The target is a polyketide cyclase from Mycobacteriales.

Target sequence: MASITIEREMNAPAEKVWEVANDYARWGEWNTMFTKWVSEPPAEVNDGTQLTAVLTVMGMANTLTLTVSDYDPPKNVALSGTGMAGAEITMTLRVEPKGDQSVMAMQADFVSQMMVGAIGSAIERTAAKELDSSLIKLSELVG

Starting binder sequence: SNLTPRERMILELREARESIDWFAVNLLKEIEDDGKLTPENRRRAEKIFEVQLKEPYKKIRAKY

Computed backbone of the complex, before any changes:
């Protein structure tokens, strides 16, 4: 099992950051792993909502069906699916107020029998880079 | 579209292969940069590439 969390202070209130990050039509503007939606995402989601997207990591495009859980706007949402080589993946988006500003965190958790040791570490480093790049882009959209 | 179903299938198979090739290059480079590209770790990585190619090919062929 591997877990990566990247946090970034955002120069905007938590509600605005949440609104942009959870406007799924706009994921392509900031989420560096996002390539396209297979089916148009709904305007609103709930626990159990399924979203089907193509995400690209290390140059490999993967079609994933992501199931929404722990949906607690404007604070938290988790998206879970099965990825490459049968890896179970959960992406968690969290936003917390910090005065007039906010802190956004993205957490990626994955469980794989094949992606352990040195391979798992390489994937973790790449995921960390992608999450950090994504949060930088999001900070530019909201700030 | 100006592609026949067969031409579209061939294009999708090519794109799937190219994605796996790039994944292989990038993954092996990351392992090598970490100083951990042993024969065992190369073999494990190559197994992942085999699995990753097999399923997309099967799904693409079944679609057409």
């Amino acid at each position: 099992m591997a877990s990566i969390t990247i946090e970034r202070e955002m120069n905007a209130p938590a509600e605005k950051v949440w609104e942009v990050a959870n406007d799924y039509a706009r994921w392509g503007e900031w989420n560096t792993m996002f390539t396209k939606w297979v089916s148009e995402p709904p305007a609103e989601v709930n626990d159990g909502t399924q979203l089907t997207a193509v995400l690209t990591v290390m140059g490999m495009a993967n079609t994933l069906t992501l199931t929404v859980s722990d949906y607690d706007p404007p604070k938290n949402v988790a998206l879970s699916g099965t990825g490459m080589a049968g890896a179970e993946i959960t992406m968690t988006l969290r936003v917390e107020p910090k005065g007039d500003q906010s802190v956004m965190a993205m957490q990626a958790d994955f469980v794989s029998q094949m992606m352990v040791g040195a391979i798992g570490s390489a994937i973790e480093r790449t995921a960390a880079k992608e999450l950090d790049s994504s949060l930088i882009k999001l900070s530019e959209l909201v700030g | 579209s100006n592609l026949t179903p067969r031409e579209r299938m061939i294009l999708e198979l090519r794109e799937a292969r190219e994605s796996i090739d790039w994944f292989a290059v990038n993954l092996l480079k990351e392992i090598e940069d970490d100083g951990k590209l042993t024969p065992e770790n190369r073999r494990r990585a190559e197994k992942i590439f085999e699995v990753q190619l097999k399923e997309p090919y099967k799904k693409i062929r079944a679609k057409y």

Every structure and effect on binding described here is computed, not measured.

## Trial 1: Asp34

Binder Asp34 lies against the target's Arg125 and forms a salt bridge with it. What does swapping Asp34 to Asn do?

The swap is predicted to be deleterious, so the starting sequence remains the working design. The variant cannot be placed reliably on the target. Asn has nearly the same shape but no charge, which suggests that the salt bridge matters.

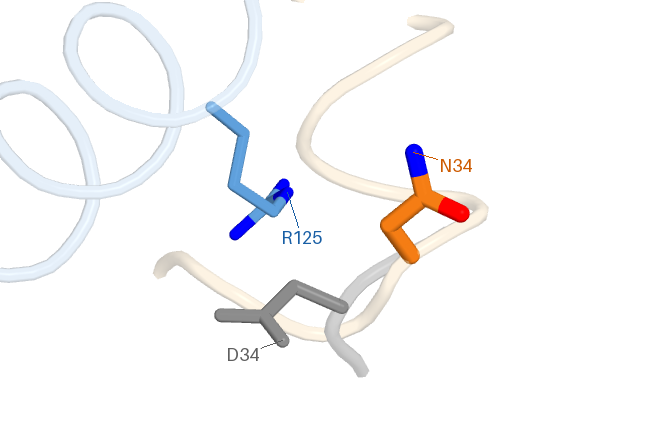
Asp34 to Asn overlaid on the earlier pose near target Arg125, with the old side chain gray, the new one orange and target residues blue. Dashes in these pictures mark polar contacts in a single prediction; the text follows the consensus of the predictions, so the two can differ.

## Trial 2: Trp22 and Asp34

Binder Trp22 grazes target Met58 and Gly59, while Asp34 pairs with target Arg125. How do Trp22 to Ile and Asp34 to Lys fare together?

The pair is predicted to be deleterious and is dropped. No dependable binding arrangement emerges. Lys may repel Arg125, but the effects of the two swaps cannot be separated.

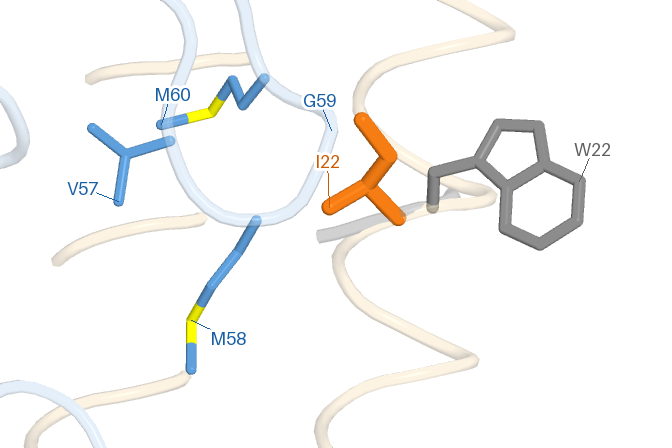
Trp22 to Ile overlaid on the earlier pose, with target Met58 and Gly59.

## Trial 3: Glu30

Binder Glu30 touches target Met58 and Ala122, forms salt bridges with Arg125 and Lys129, and hydrogen-bonds to Arg125 through its backbone. What follows from Glu30 to Ile?

A deleterious effect is predicted, and Glu stays. The variant's placement is uncertain, but Ile cannot form salt bridges and probably suits this positively charged patch poorly.

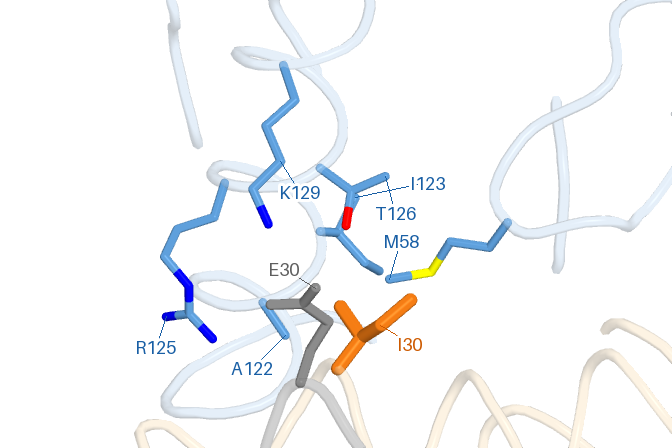
Glu30 to Ile overlaid on the earlier pose, with target Met58, Ala122, Arg125 and Lys129.

## Trial 4: Trp22

Trp22, in the binder's first helix, makes only glancing contact with target Met58 and Gly59. What about Trp22 to Arg?

This is predicted to be beneficial, and Arg22 enters the working design. It rests against Gly59 and hydrogen-bonds to its backbone, while binder Ser19 gains a hydrogen bond to the backbone of target Ala61. A long, flexible donor probably reaches this loop more easily than a rigid ring.

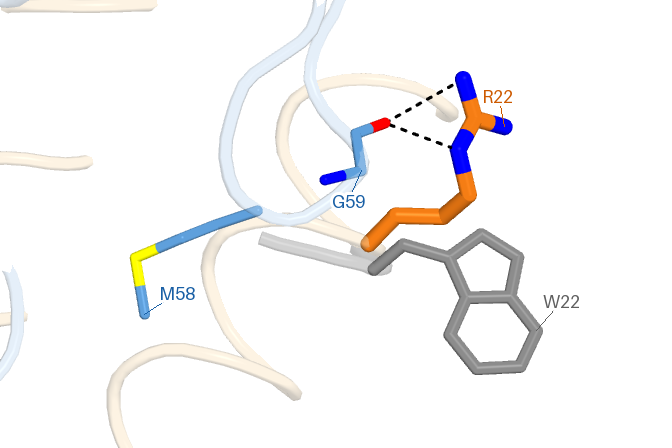
Trp22 to Arg beside target Met58 and Gly59.

## Trial 5: Arg44

Arg44, in the binder's second helix, brushes target Met114, Val116 and Ile119. How does Arg44 to Val fare?

The change is predicted to be deleterious, so Arg remains. Val contacts Ile119, and target Ala85 gains packing from binder Gln52 while losing it from binder Val51. These shifts do not clearly explain the result.

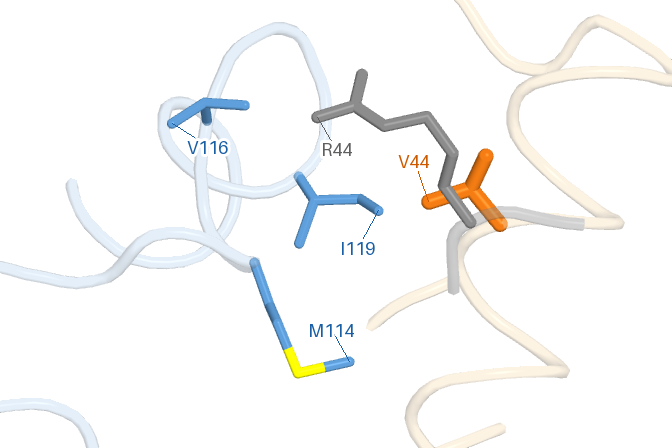
Arg44 to Val with target Met114, Val116 and Ile119.

## Trial 6: Ser19

Binder Ser19 sits against target Met60 and hydrogen-bonds to the Ala61 backbone. What happens with Ser19 to Tyr?

The swap is predicted to be strongly deleterious and is discarded. The binder has no convincing position on the target, perhaps because the aromatic ring is too large for the space that Ser occupies.

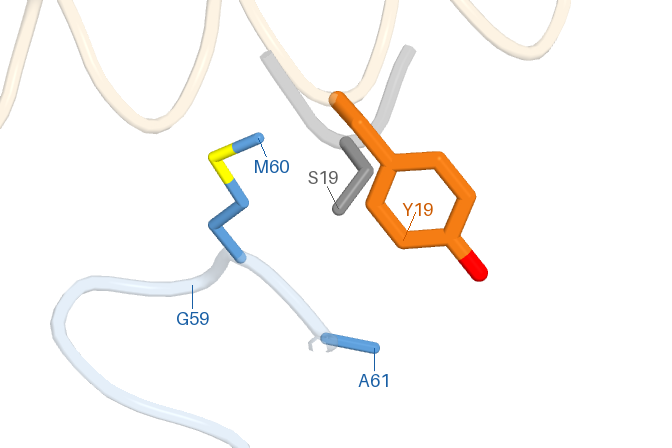
Ser19 to Tyr near target Gly59, Met60 and Ala61.

## Trial 7: Ile48

From the second helix, binder Ile48 contacts target Met114, Met115 and Ile119. What is the effect of Ile48 to Leu?

Leu is predicted to be beneficial and joins the working design. It packs against Met114 alone, while binder Ala45 gains contact with target Ile119 and binder Ser19 loses its packing against target Met60. The contacts offer no clear explanation, though Leu's greater preference for helices may help.

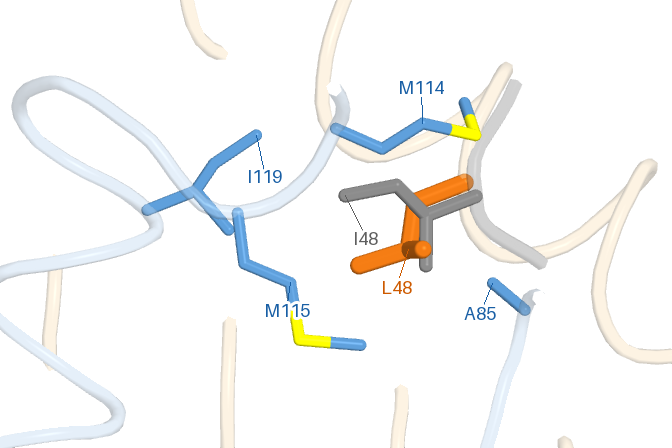
Ile48 to Leu among target Ala85, Met114, Met115 and Ile119.

## Trial 8: Leu27 and Ile31

In the binder's first helix, Leu27 touches target Met58 and Ile119, and Ile31 touches target Ala118 and Ile119. What comes of Leu27 to Phe with Ile31 to Tyr?

Together they are predicted to be strongly deleterious, and neither is kept. No reliable complex emerges. The rings may overcrowd this hydrophobic patch, although either swap could be responsible.

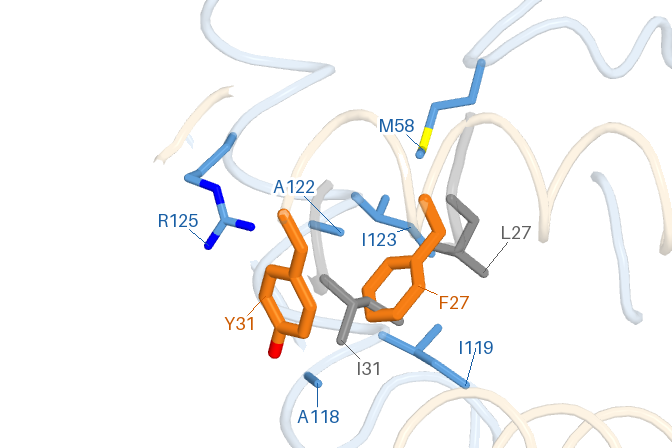
Leu27 to Phe and Ile31 to Tyr with target Met58, Ala118, Ile119 and Ala122.

## Trial 9: Gln52 and Pro56

Binder Gln52 contacts target Met60 and Met84 and hydrogen-bonds to the Ala85 backbone, while binder Pro56 has no consistent contact. How do Gln52 to Ile and Pro56 to Lys fare?

The combination is predicted to be beneficial, and the working design takes both. Ile52 retains the methionine contacts, and Lys56 reaches Met60 and hydrogen-bonds to the backbone of target Ala61. Binder Ala45 and Lys47 lose their packing against target Ile119 and Met114, respectively. Hydrophobic Ile may suit the methionines, and replacing Pro may steady the second helix, but neither swap can be credited alone.

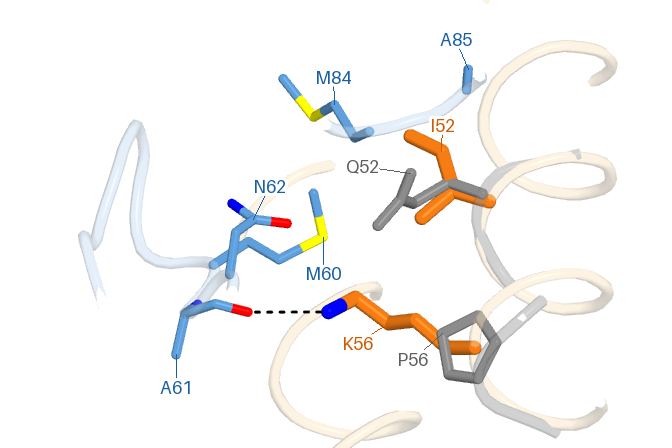
Gln52 to Ile and Pro56 to Lys with target Met60, Ala61, Met84 and Ala85.

## Trial 10: Ser19

In the working design, binder Ser19 again touches target Met60 and still bonds to the Ala61 backbone. What does Ser19 to Ala do?

The predicted effect is neutral, and Ser stays. Ala keeps the Met60 contact without the hydrogen bond, and binder Ala45 regains target Ile119. Given the Tyr result, small size seems more important here than the bond.

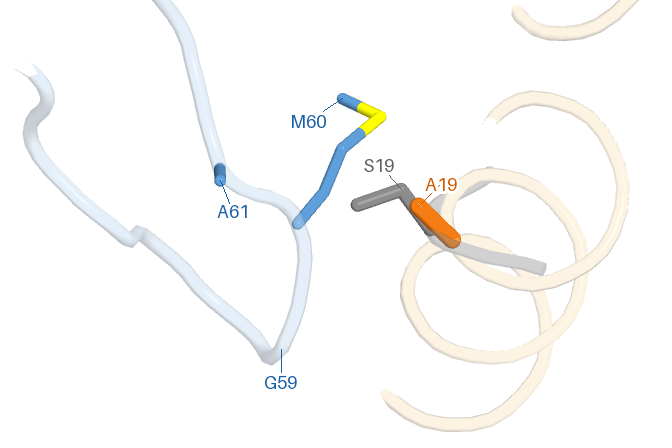
Ser19 to Ala near target Gly59, Met60 and Ala61.

## Trial 11: Phe23 and Ile52

Binder Phe23 nestles among target Met58, Met60 and Met84, sharing the last two with binder Ile52. What follows from Phe23 to Ile with Ile52 to Gln?

This pair is predicted to be strongly deleterious and is set aside. The variant's binding position is unresolved. Shorter, branched Ile and polar Gln may together cover the methionines poorly, though their separate costs are unknown.

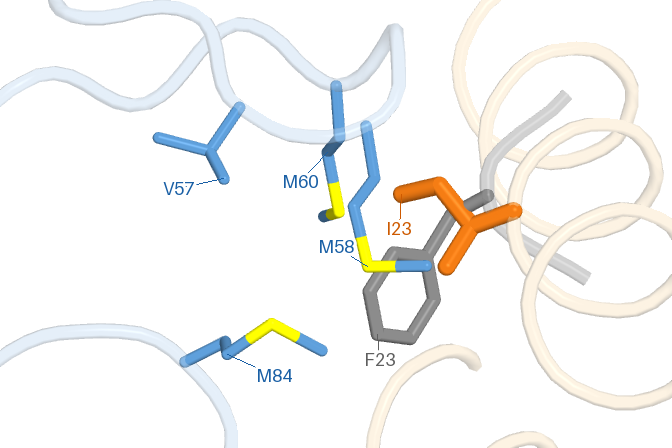
Phe23 to Ile with target Val57, Met58, Met60 and Met84.

## Trial 12: Glu18

Glu18, in the binder's first helix, has no lasting contact with the target. What does the charge reversal Glu18 to Arg bring?

It is predicted to be neutral, leaving the working design unchanged. Arg finds no steady partner either, so the position probably lies outside the interface.

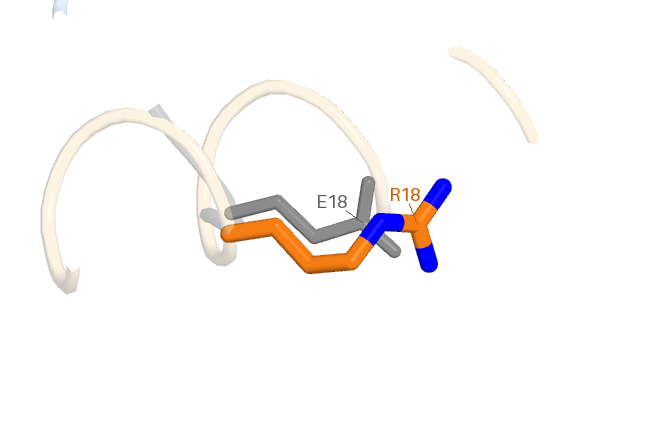
Glu18 to Arg, with no target residue close enough to draw.

## Trial 13: Lys36

Lys36, in the loop between the binder's helices, leans on target Ala118. How does Lys36 to Glu fare?

A neutral effect is predicted, and Lys is retained. Glu also touches Ala118, suggesting that this contact does not depend on charge. Binder Glu30 loses its salt bridge to target Lys129 at no apparent cost.

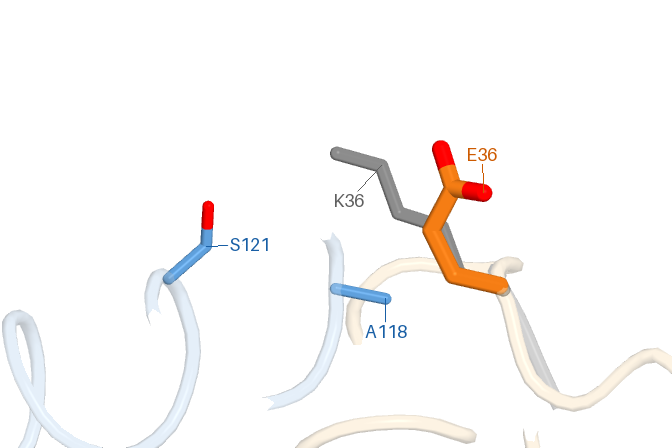
Lys36 to Glu beside target Ala118 and Ser121.

## Trial 14: Asp33

Binder Asp33 only skims target Arg125. What happens with Asp33 to Ser?

The swap is predicted to be neutral and is not adopted. Ser makes no regular target contact. Binder Glu30 gains packing against Arg125 but loses its target Met58 contact and Lys129 salt bridge. Unlike its neighbour Asp34, Asp33 seems to carry a dispensable charge.

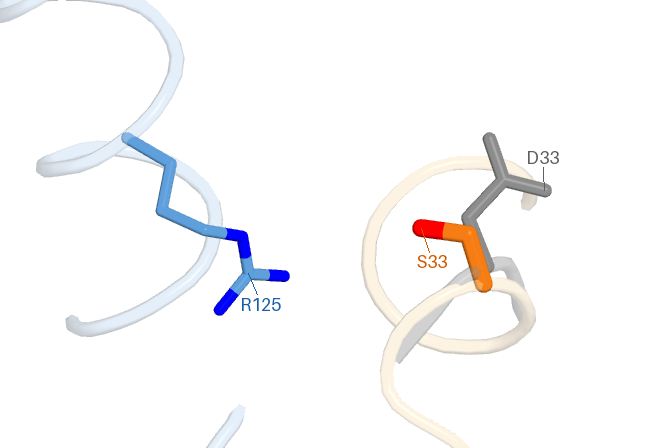
Asp33 to Ser near target Arg125.

## Trial 15: Lys47

Lys47, in the binder's second helix, now lightly touches target Met114. What is the effect of Lys47 to Arg?

The exchange is predicted to be neutral, so Lys remains. Arg keeps the charge and the same faint contact, which probably explains why little changes.

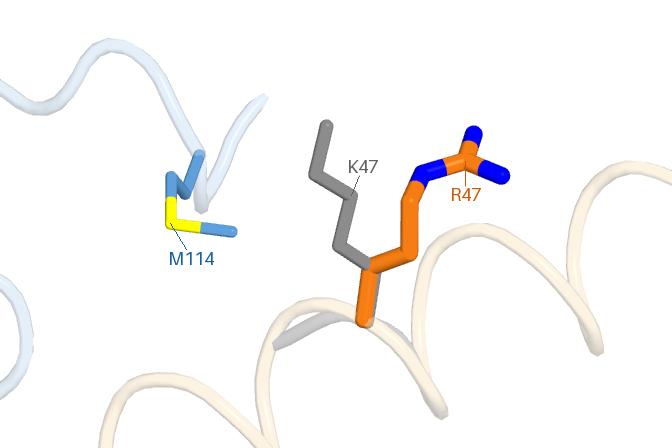
Lys47 to Arg beside target Met114.

## Trial 16: Lys47

With binder Lys47 still just grazing target Met114, what about Lys47 to Leu?

Leu is also predicted to be neutral and is not carried forward. It does settle against Met114, but extra hydrophobic contact at this edge of the interface appears to add little.

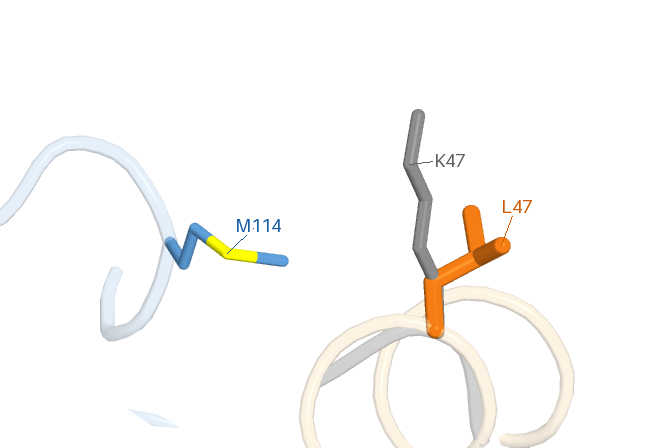
Lys47 to Leu beside target Met114.

## Trial 17: Phe23 and Ile52

Binder Phe23 and Ile52 both contact target Met60 and Met84, and Phe23 also reaches target Met58. How do Phe23 to Leu and Ile52 to Met fare?

Together they are predicted to be neutral, and the working design stands. Leu touches Met58 and Met60, while Met52 touches Met60 and Met84. Binder Glu55 gains contact with Met84, and binder Leu27 loses target Ile119. This hydrophobic pair apparently covers the methionines about as well.

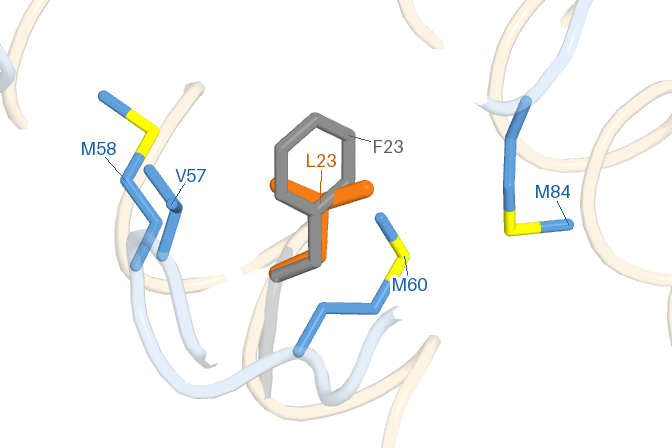
Phe23 to Leu with target Val57, Met58, Met60 and Met84.

## Trial 18: Phe23 and Val51

Binder Phe23 spans target Met58, Met60 and Met84, while binder Val51 meets target Ala85 and Met114. What comes of Phe23 to Met with Val51 to Ile?

The pair is predicted to be deleterious and is dropped. Met23 keeps Met60 and Met84 but misses Met58, and Ile51 has the same partners as Val. The lost contact or the added bulk at position 51 could be responsible.

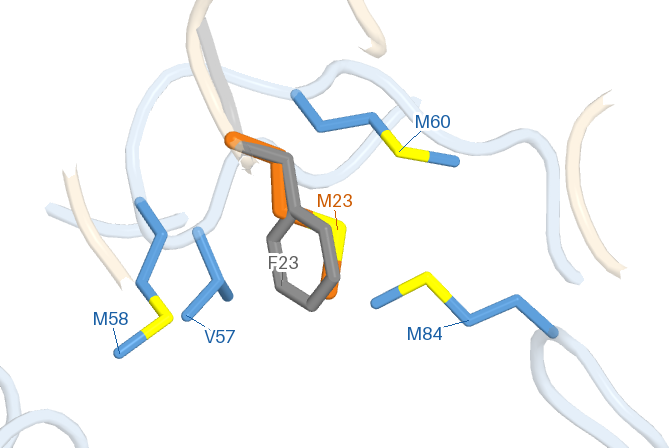
Phe23 to Met with target Val57, Met58, Met60 and Met84.

## What the predictions favor

The best design in the series carries Trp22 to Arg, Ile48 to Leu, Gln52 to Ile and Pro56 to Lys. Together these are predicted to be strongly beneficial relative to the start, and the interface is modelled with confidence.

Final binder sequence: SNLTPRERMILELREARESIDRFAVNLLKEIEDDGKLTPENRRRAEKLFEVILKEKYKKIRAKY

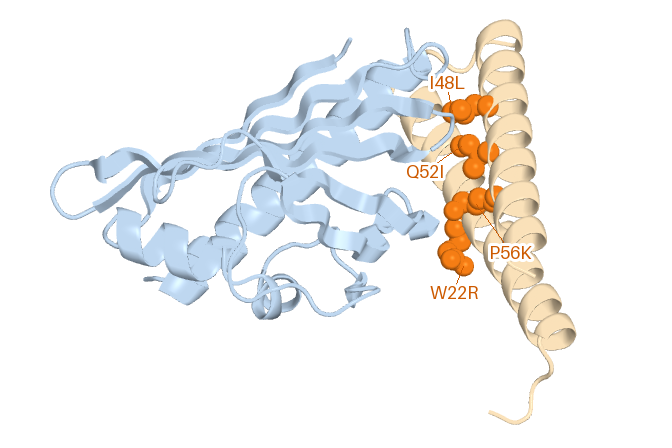
The final complex, with the target pale blue, the binder pale orange and the side chains that differ from the start as orange spheres.

The predictions favor a hydrophobic centre. Binder Ile20, Phe23 and Ile52 cover the target's cluster of Met58, Met60 and Met84, with Leu23 plus Met52 a comparable alternative. Aliphatic Leu27 and Ile31 meet target Ile119, while Leu48 and Val51 meet target Met114.

Around that centre, they favor hydrogen-bond donors and acids. Binder Arg22, Asn26 and Lys56 bond to the target backbone at Gly59, Met58 and Ala61, respectively, and acidic Glu30 and Asp34 face target Arg125. Binder position 19 is best kept small, while positions 18, 33, 36 and 47 tolerate the swaps tried.

The predictions argue against removing the binder's negative charge at 30 or 34, placing Tyr at 19 or Val at 44, and putting aromatic rings at 27 and 31 together. They also disfavor pairing Ile23 with Gln52, or Met23 with Ile51.